Q: The target is an Immunity protein 30 domain-containing protein from Flavobacterium, and the binder is a 64-residue minibinder.

Target: MWSDRYYYLNIYSDKELSTSFNTLEIRNFLESLKELKKKSDFVFNNQTDFPFTIIILLNARNIDSWSDKDVNESKTNLLSIVCAKSNDEDFKILKETFIKIAKFLNWKLIEEDSENEIKN

Starting design: NELDEVAAKIFFAFKGVKAGEKVVIKAKGPNETISFTRKEGESAIDAFDRLVELHPEVIEIVDQ

Computed backbone of the complex, before any changes:
Amino acid sequence: MWSDRYYYLNIYSDKELSTSFNTLEIRNFLESLKELKKKSDFVFNNQTDFPFTIIILLNARNIDSWSDKDVNESKTNLLSIVCAKSNDEDFKILKETFIKIAKFLNWKLIEEDSENEIKN
Amino acid sequence: NELDEVAAKIFFAFKGVKAGEKVVIKAKGPNETISFTRKEGESAIDAFDRLVELHPEVIEIVDQ
């Protein structure tokens, strides 16, 4: 199945999305990471030599239902992530990157359907 | 790569719709759009897999 090619992850404070962070500060932090480049004001993807990922910065009401219009220049409460599942080494690199982001925000890295927290 | 970006875009499109709602997906080739409805009780991931099963052209790379 095609969905088996990817991990589907989220970074948020809690299921209620009760905590937001300044969007510009998130953008600046992500721009400082060697693994990522900015694709647009609210979208980041992998640098050329790094495994595939896309990250979207959102101010959503619901983790399970949002659109690309749920962006906000000031507030972000959810990062939605799709990334490659190609091999363990690639995922280790990506996981370390996502955990750095979660620590910067003091939020949690959560797998989409299982809702399991991903830790080192 | 272009295939991974298409897959991610399709997944994100399904996050934005509810059960019974239609998603319009643009694909390369002679059929530029595909209309597809998310089923009741179907996750965005399950809808993505069902779309690819029925319309494999949505994930094909078209030679430029």

How does this design sit on the target?

A: All structures and binding changes here are computed predictions, not measurements. On the binder's first helix, A8, F11 and F12 gather around target V82, with F12 also reaching target I54, I56 and W66. Binder K15 meets the target loop from I63 to W66. On the second helix, I45 rests against target Y8 and D49 holds the target's N-terminus. Binder L3, F48, V52 and I59 surround target W2.

Q: Does A8→L/K15→R leave predicted binding better or worse than the starting design's?

A: Worse, so the starting design remains the incumbent, the best so far. Binder A8 touches target V82, while K15 hydrogen-bonds to the backbone of target I63 and forms a salt bridge with target E112. The variant cannot be placed reliably. Either larger side chain might crowd its site.

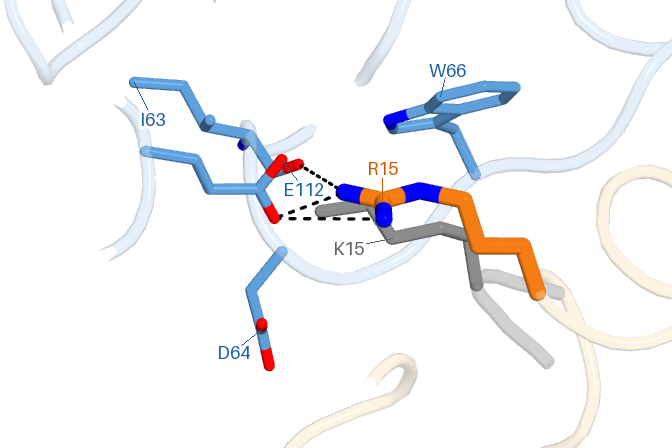
K15→R beside target I63, D64, W66 and E112, with the old side chain gray, the new one orange and target residues blue. Only one of the repeated predictions is pictured each time, with dashes for its possible hydrogen bonds; a bond that most other predictions lack is treated as absent in the text.

Q: Can I45→D/D49→E be regarded as beneficial for engaging the target?

A: No, it is predicted to be highly detrimental, and no dependable pose emerges. Aspartate puts a charge where isoleucine lies against target Y8. Glutamate lengthens a side chain that hydrogen-bonds to target S3 and the backbone of W2 and S3. Either could be responsible.

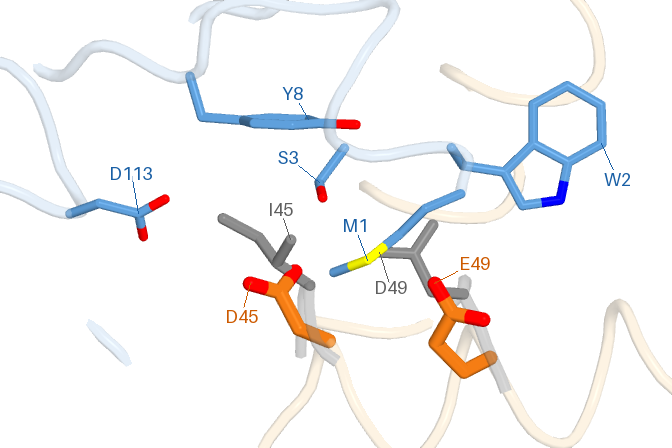
I45→D/D49→E with target M1, W2, S3, Y8 and D113.

Q: Is I45→H something I'd regret ordering, binding-wise?

A: Not really; predicted binding is about unchanged, and the incumbent stays. Histidine keeps the contact with target Y8, touches target S3 and hydrogen-bonds to target D113. A polar ring apparently can stand in for isoleucine, though its extra contacts bring no net gain.

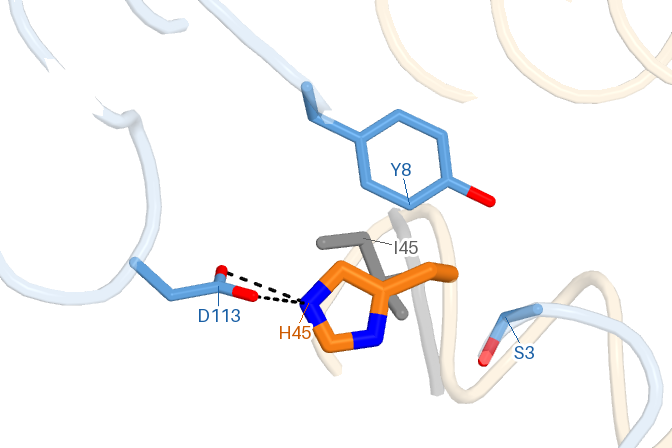
I45→H with target S3, Y8 and D113.

Q: Describe the change in predicted affinity from L3→F.

A: Predicted affinity falls. Binder L3 nestles against target W2, and with phenylalanine the binder's placement becomes uncertain. A rigid ring may fit beside that tryptophan less easily than leucine does.

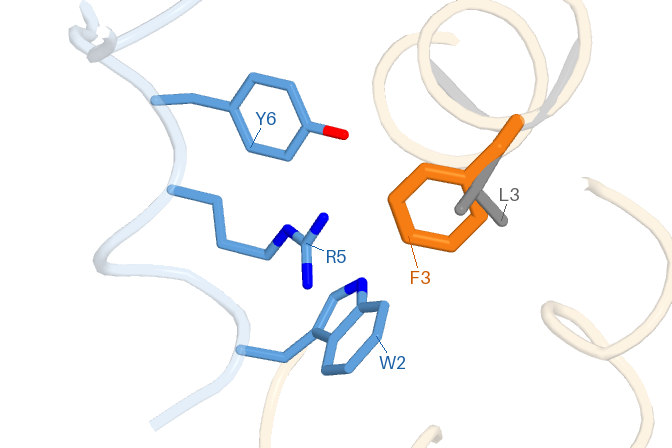
L3→F with target W2, R5 and Y6.

Q: Sort K15→F into a bin: predicted stronger binder, weaker binder, or no change.

A: A much weaker binder is predicted, with no settled pose. The lysine lies along target D64 and W66 and offers its amine to target E112 and the I63 backbone. Phenylalanine can form neither of those polar links, which probably accounts for the loss.

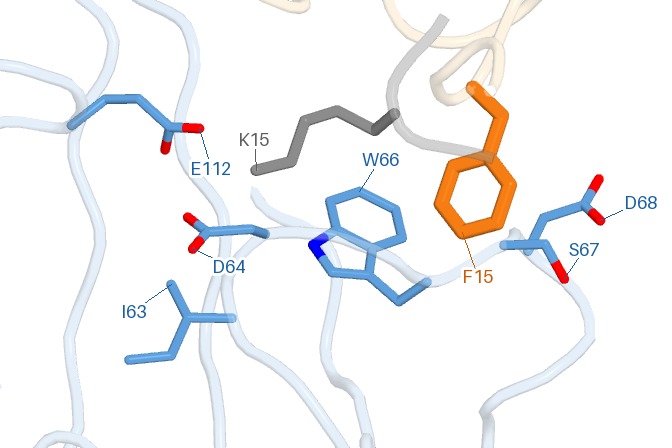
K15→F laid onto the earlier design's pose, with target I63, D64, W66 and E112.

Q: Does D4→L bind better or worse than the incumbent in the predictions?

A: Far worse, as modelled. Binder D4 hydrogen-bonds to target Y6 and sits against both that ring and target F52. Leucine might seem suited to aromatic neighbours, but its side chain cannot accept a hydrogen bond. That cause is only an inference, as the variant's pose is unresolved.

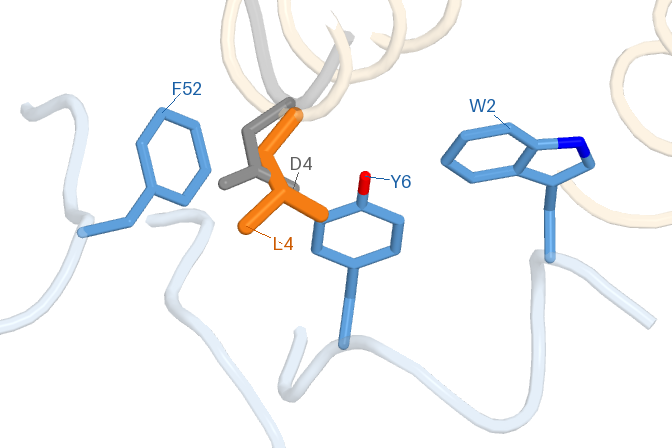
D4→L with target W2, Y6 and F52.

Q: Would E5→Q/D49→L count as beneficial?

A: No, it is expected to harm binding severely, and its contacts cannot be trusted. Glutamine lacks the charge for binder E5's salt bridge with target K39, and leucine cannot reproduce D49's hydrogen bonds to the target's N-terminus. The two effects cannot be separated here.

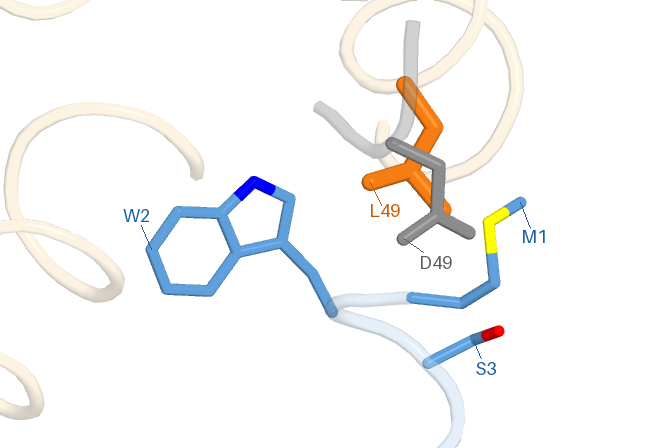
D49→L with target M1, W2 and S3.

Q: Would I regret ordering F11→L/K15→A?

A: Probably; predicted binding gets far worse, with no clear docking arrangement. Leucine offers less surface than binder F11 does to target Y8 and V82, and alanine cannot pair with target E112 as lysine does. Both may contribute.

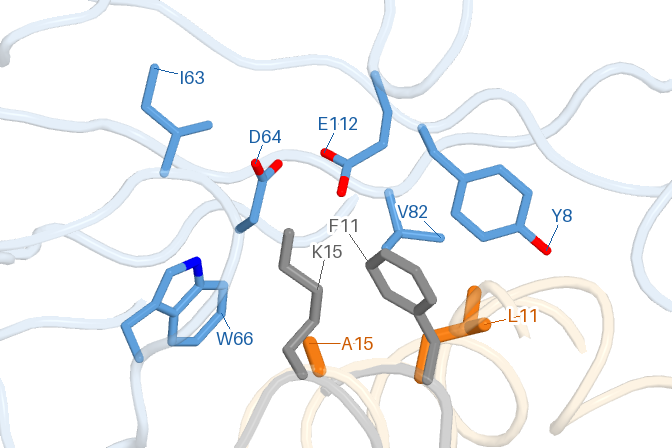
F11→L/K15→A laid onto the earlier design's pose, with target Y8, W66, V82 and E112.

Q: What happens to predicted affinity with R38→T/D49→E?

A: It falls sharply, and the pose is uncertain. Binder R38 is in a loop with no consistent target contact, so suspicion rests on D49→E, whose extra carbon could misalign the hydrogen bonds to target W2 and S3. Still, no variant isolates that substitution.

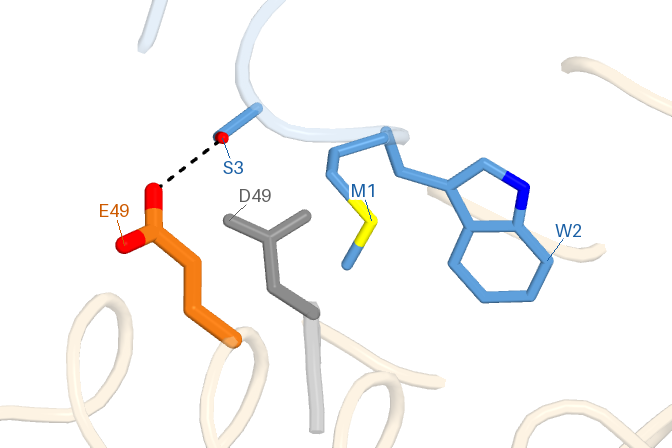
D49→E with target M1, W2 and S3.

Q: Which bin takes K15→H/D49→V: stronger, weaker, or no change?

A: Far weaker, by prediction, and without a reliable placement. Histidine is shorter than lysine and mostly neutral, so it is likely a poor partner for target E112. Valine has no side-chain oxygen to hydrogen-bond with target S3. Either loss could matter.

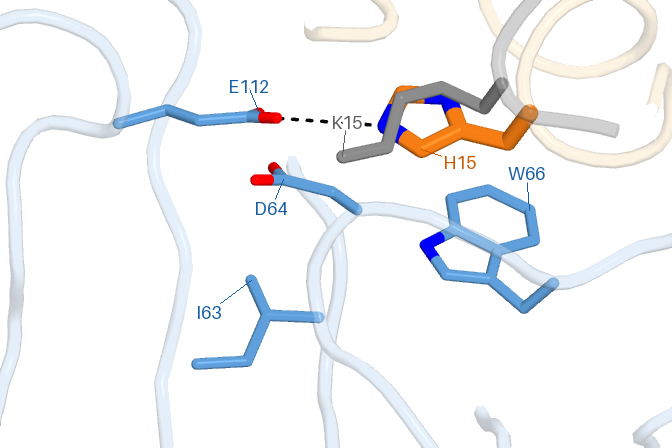
K15→H with target I63, D64, W66 and E112.

Q: Tell me whether F14→M leaves binding better or worse than the incumbent's.

A: Far better in the prediction, and this variant becomes the incumbent. Neither residue at this first-helix position keeps a contact with the target, though binder I45 now touches target E112. The contacts don't explain so large a gain; methionine may let the binder's helices settle differently.

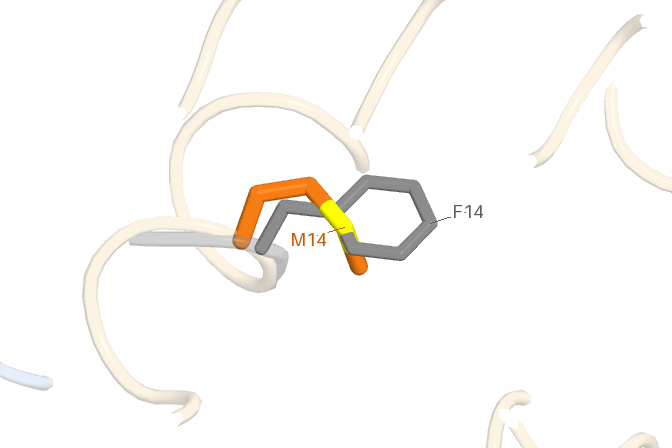
F14→M, with no target residue close enough to be drawn.

Q: Is F11→Y/M14→F beneficial for engagement?

A: No, it is computed to be detrimental. Tyrosine stays against target Y8 and V82 and hydrogen-bonds to target E112. However, binder S43 loses the incumbent's hydrogen bond to target D113, and binder I45 parts from target E112. Undoing the methionine could explain the drop, so tyrosine's own effect is unknown.

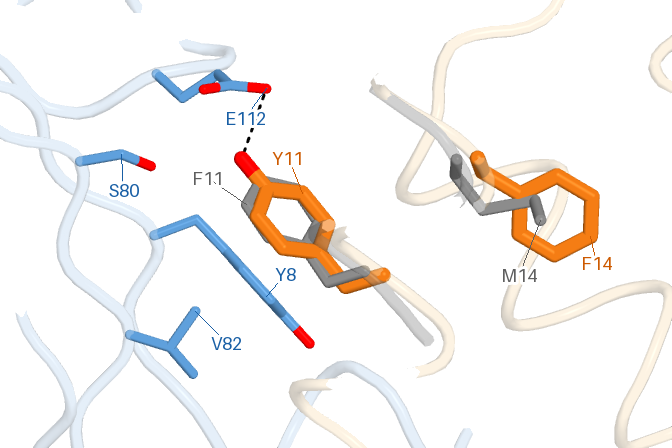
F11→Y/M14→F with target Y8, S80, V82 and E112.

Q: Is R38→H/S43→M an order I'd regret?

A: Probably; modelled binding gets much worse. In the incumbent, R38 only grazes target D64, while S43 hydrogen-bonds to target D113. Neither replacement holds a contact, and binder I45 leaves target E112. Losing the serine hydroxyl is a plausible cause, though not an isolated one.

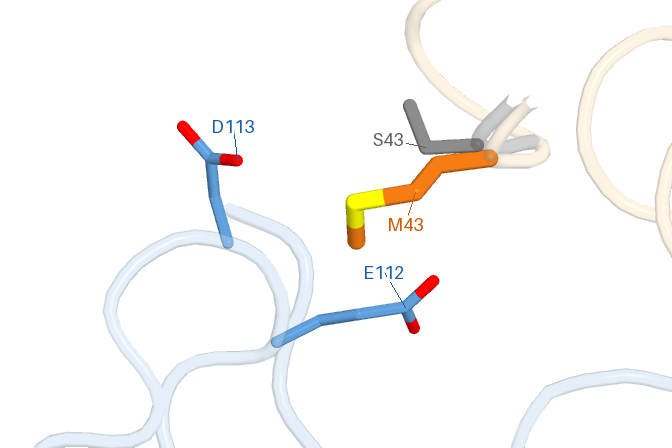
S43→M with target E112 and D113.

Q: How does predicted affinity respond to E5→D/I45→A?

A: It drops steeply. The shorter aspartate loses the salt bridge with target K39, and binder K9 now sits near that like charge. Alanine gives up target Y8 and E112 and merely brushes target S3. Hydrogen bonds from binder K15 to the target W66 backbone and from binder S43 to target D113 also disappear, suggesting widespread loosening.

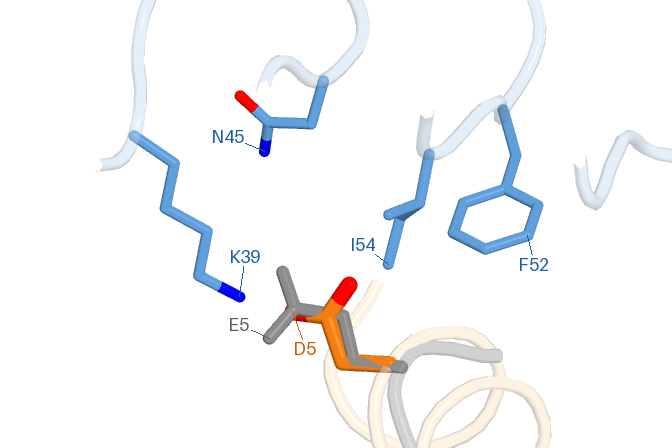
E5→D with target K39, N45, F52 and I54.

Q: Sort G16→A/P56→E: stronger, weaker, or no change.

A: A stronger binder is predicted, and it becomes the incumbent. Binder A16 keeps the backbone hydrogen bond with target W66 and adds contact with target S67, while loop position 56 has no lasting target contact before or after. Binder V6 and I10 now reach target W2, and K15 gains a salt bridge with target D64. In exchange, binder E5 loses its salt bridge and D49 its bonds to the target backbone. Alanine favors a helix more than glycine does, which may help, but the credit belongs to the pair.

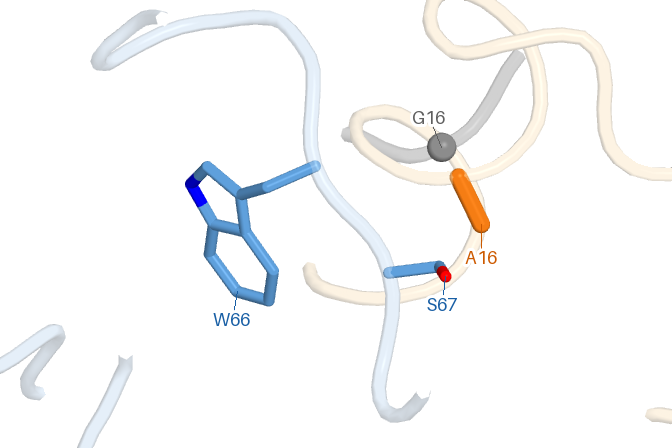
G16→A with target W66 and S67.

Q: Does E21→A bind better or worse than that incumbent?

A: Neither; predicted binding looks about equal, so E21 stays. This binder loop residue hydrogen-bonds to target S67 and forms a salt bridge with target K69, and alanine loses both. Such pairings may be worth little when water can replace them.

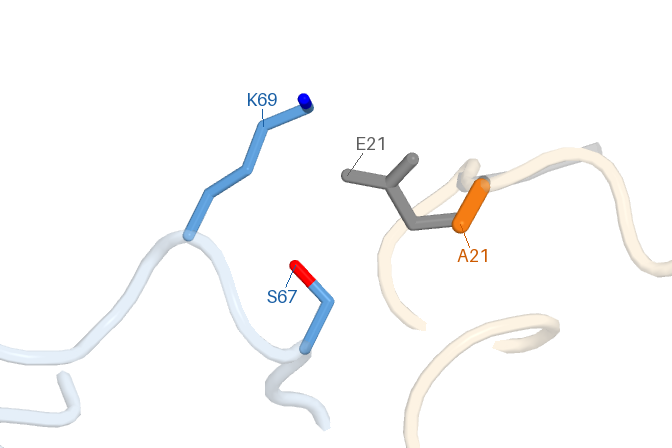
E21→A with target S67 and K69.

Q: Can I45→A alone be regarded as beneficial?

A: No, it is predicted to be very detrimental. Alanine still touches target Y8 but no longer E112, and binder V6, A7 and I10 all leave target W2. Binder E5 regains its salt bridge and D49 its bonds to the target backbone, without compensating. Given that histidine is tolerated in the starting design, position 45 seems to need bulk.

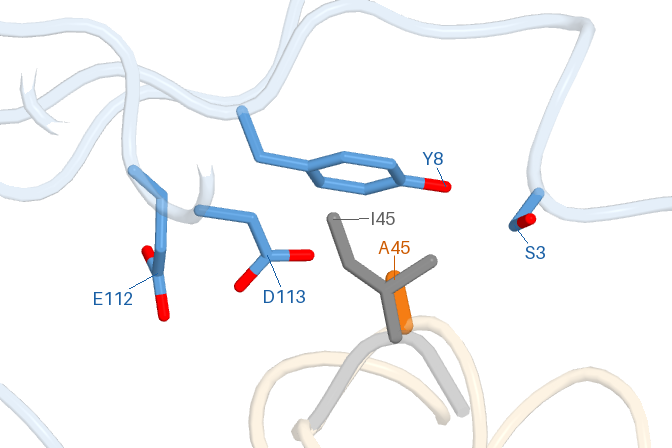
I45→A with target S3, Y8, E112 and D113.

Q: Binding-wise, would I regret V52→K?

A: Probably; expected binding gets far worse. Lysine still lies against target W2, but binder K15 and K18 lose contacts with target D64. The gains, binder E5 pairing with target K39 and binder F48 touching target Y8, don't make up for it. A charge in the nonpolar cluster around the tryptophan may shift the whole binder.

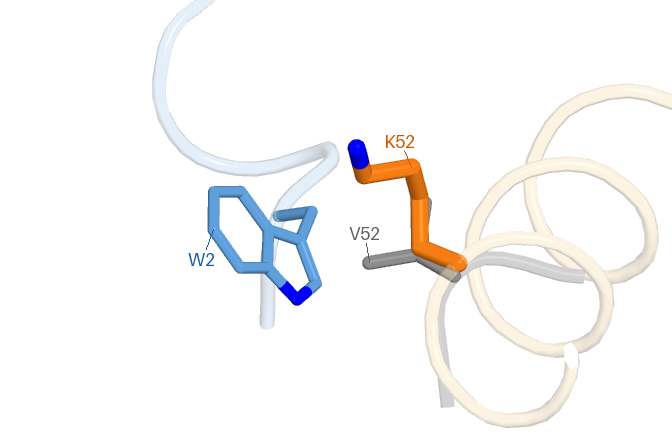
V52→K with target W2.

Q: Which design comes out best overall?

A: The one carrying F14→M/G16→A/P56→E. It is predicted to bind far better than the start, and its interface is modelled with confidence.

Final design: NELDEVAAKIFFAMKAVKAGEKVVIKAKGPNETISFTRKEGESAIDAFDRLVELHEEVIEIVDQ

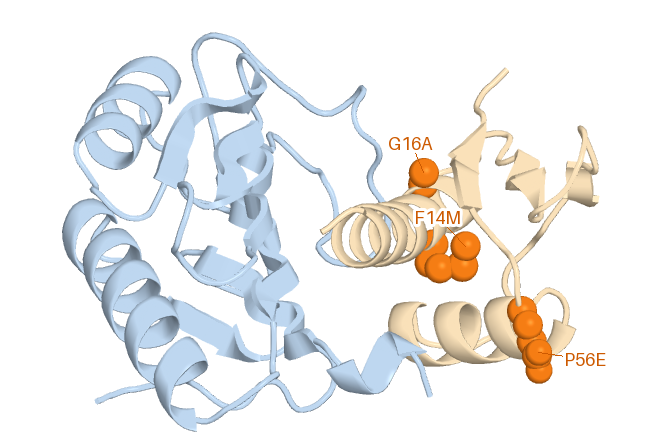
The final complex, with the target pale blue, the binder pale orange and the side chains from F14→M/G16→A/P56→E as orange spheres.

Q: What does this target want from a binder?

A: The predictions favor nonpolar side chains around target W2, supplied by binder L3, V6, A7, I10, F48 and V52, and rings at binder 11 and 12 over the strand surface around target V82. They favor a sizeable residue at binder 45, isoleucine or histidine, against target Y8.

Among polar groups, they favor binder K15 near target D64 and E112, and binder D4 beside target Y6. Binder D49 at target S3 and binder S43 at target D113 also look worth keeping, though that evidence comes from paired substitutions. Methionine is favored at binder 14 despite making no steady contact, as are A16 and E56 together.

The substitutions to avoid are phenylalanine at binder 3 or 15, leucine at 4, alanine at 45 and lysine at 52. Extra polar contacts alone are a poor guide, since gaining one through binder H45 or losing those of E21 leaves predicted binding about the same.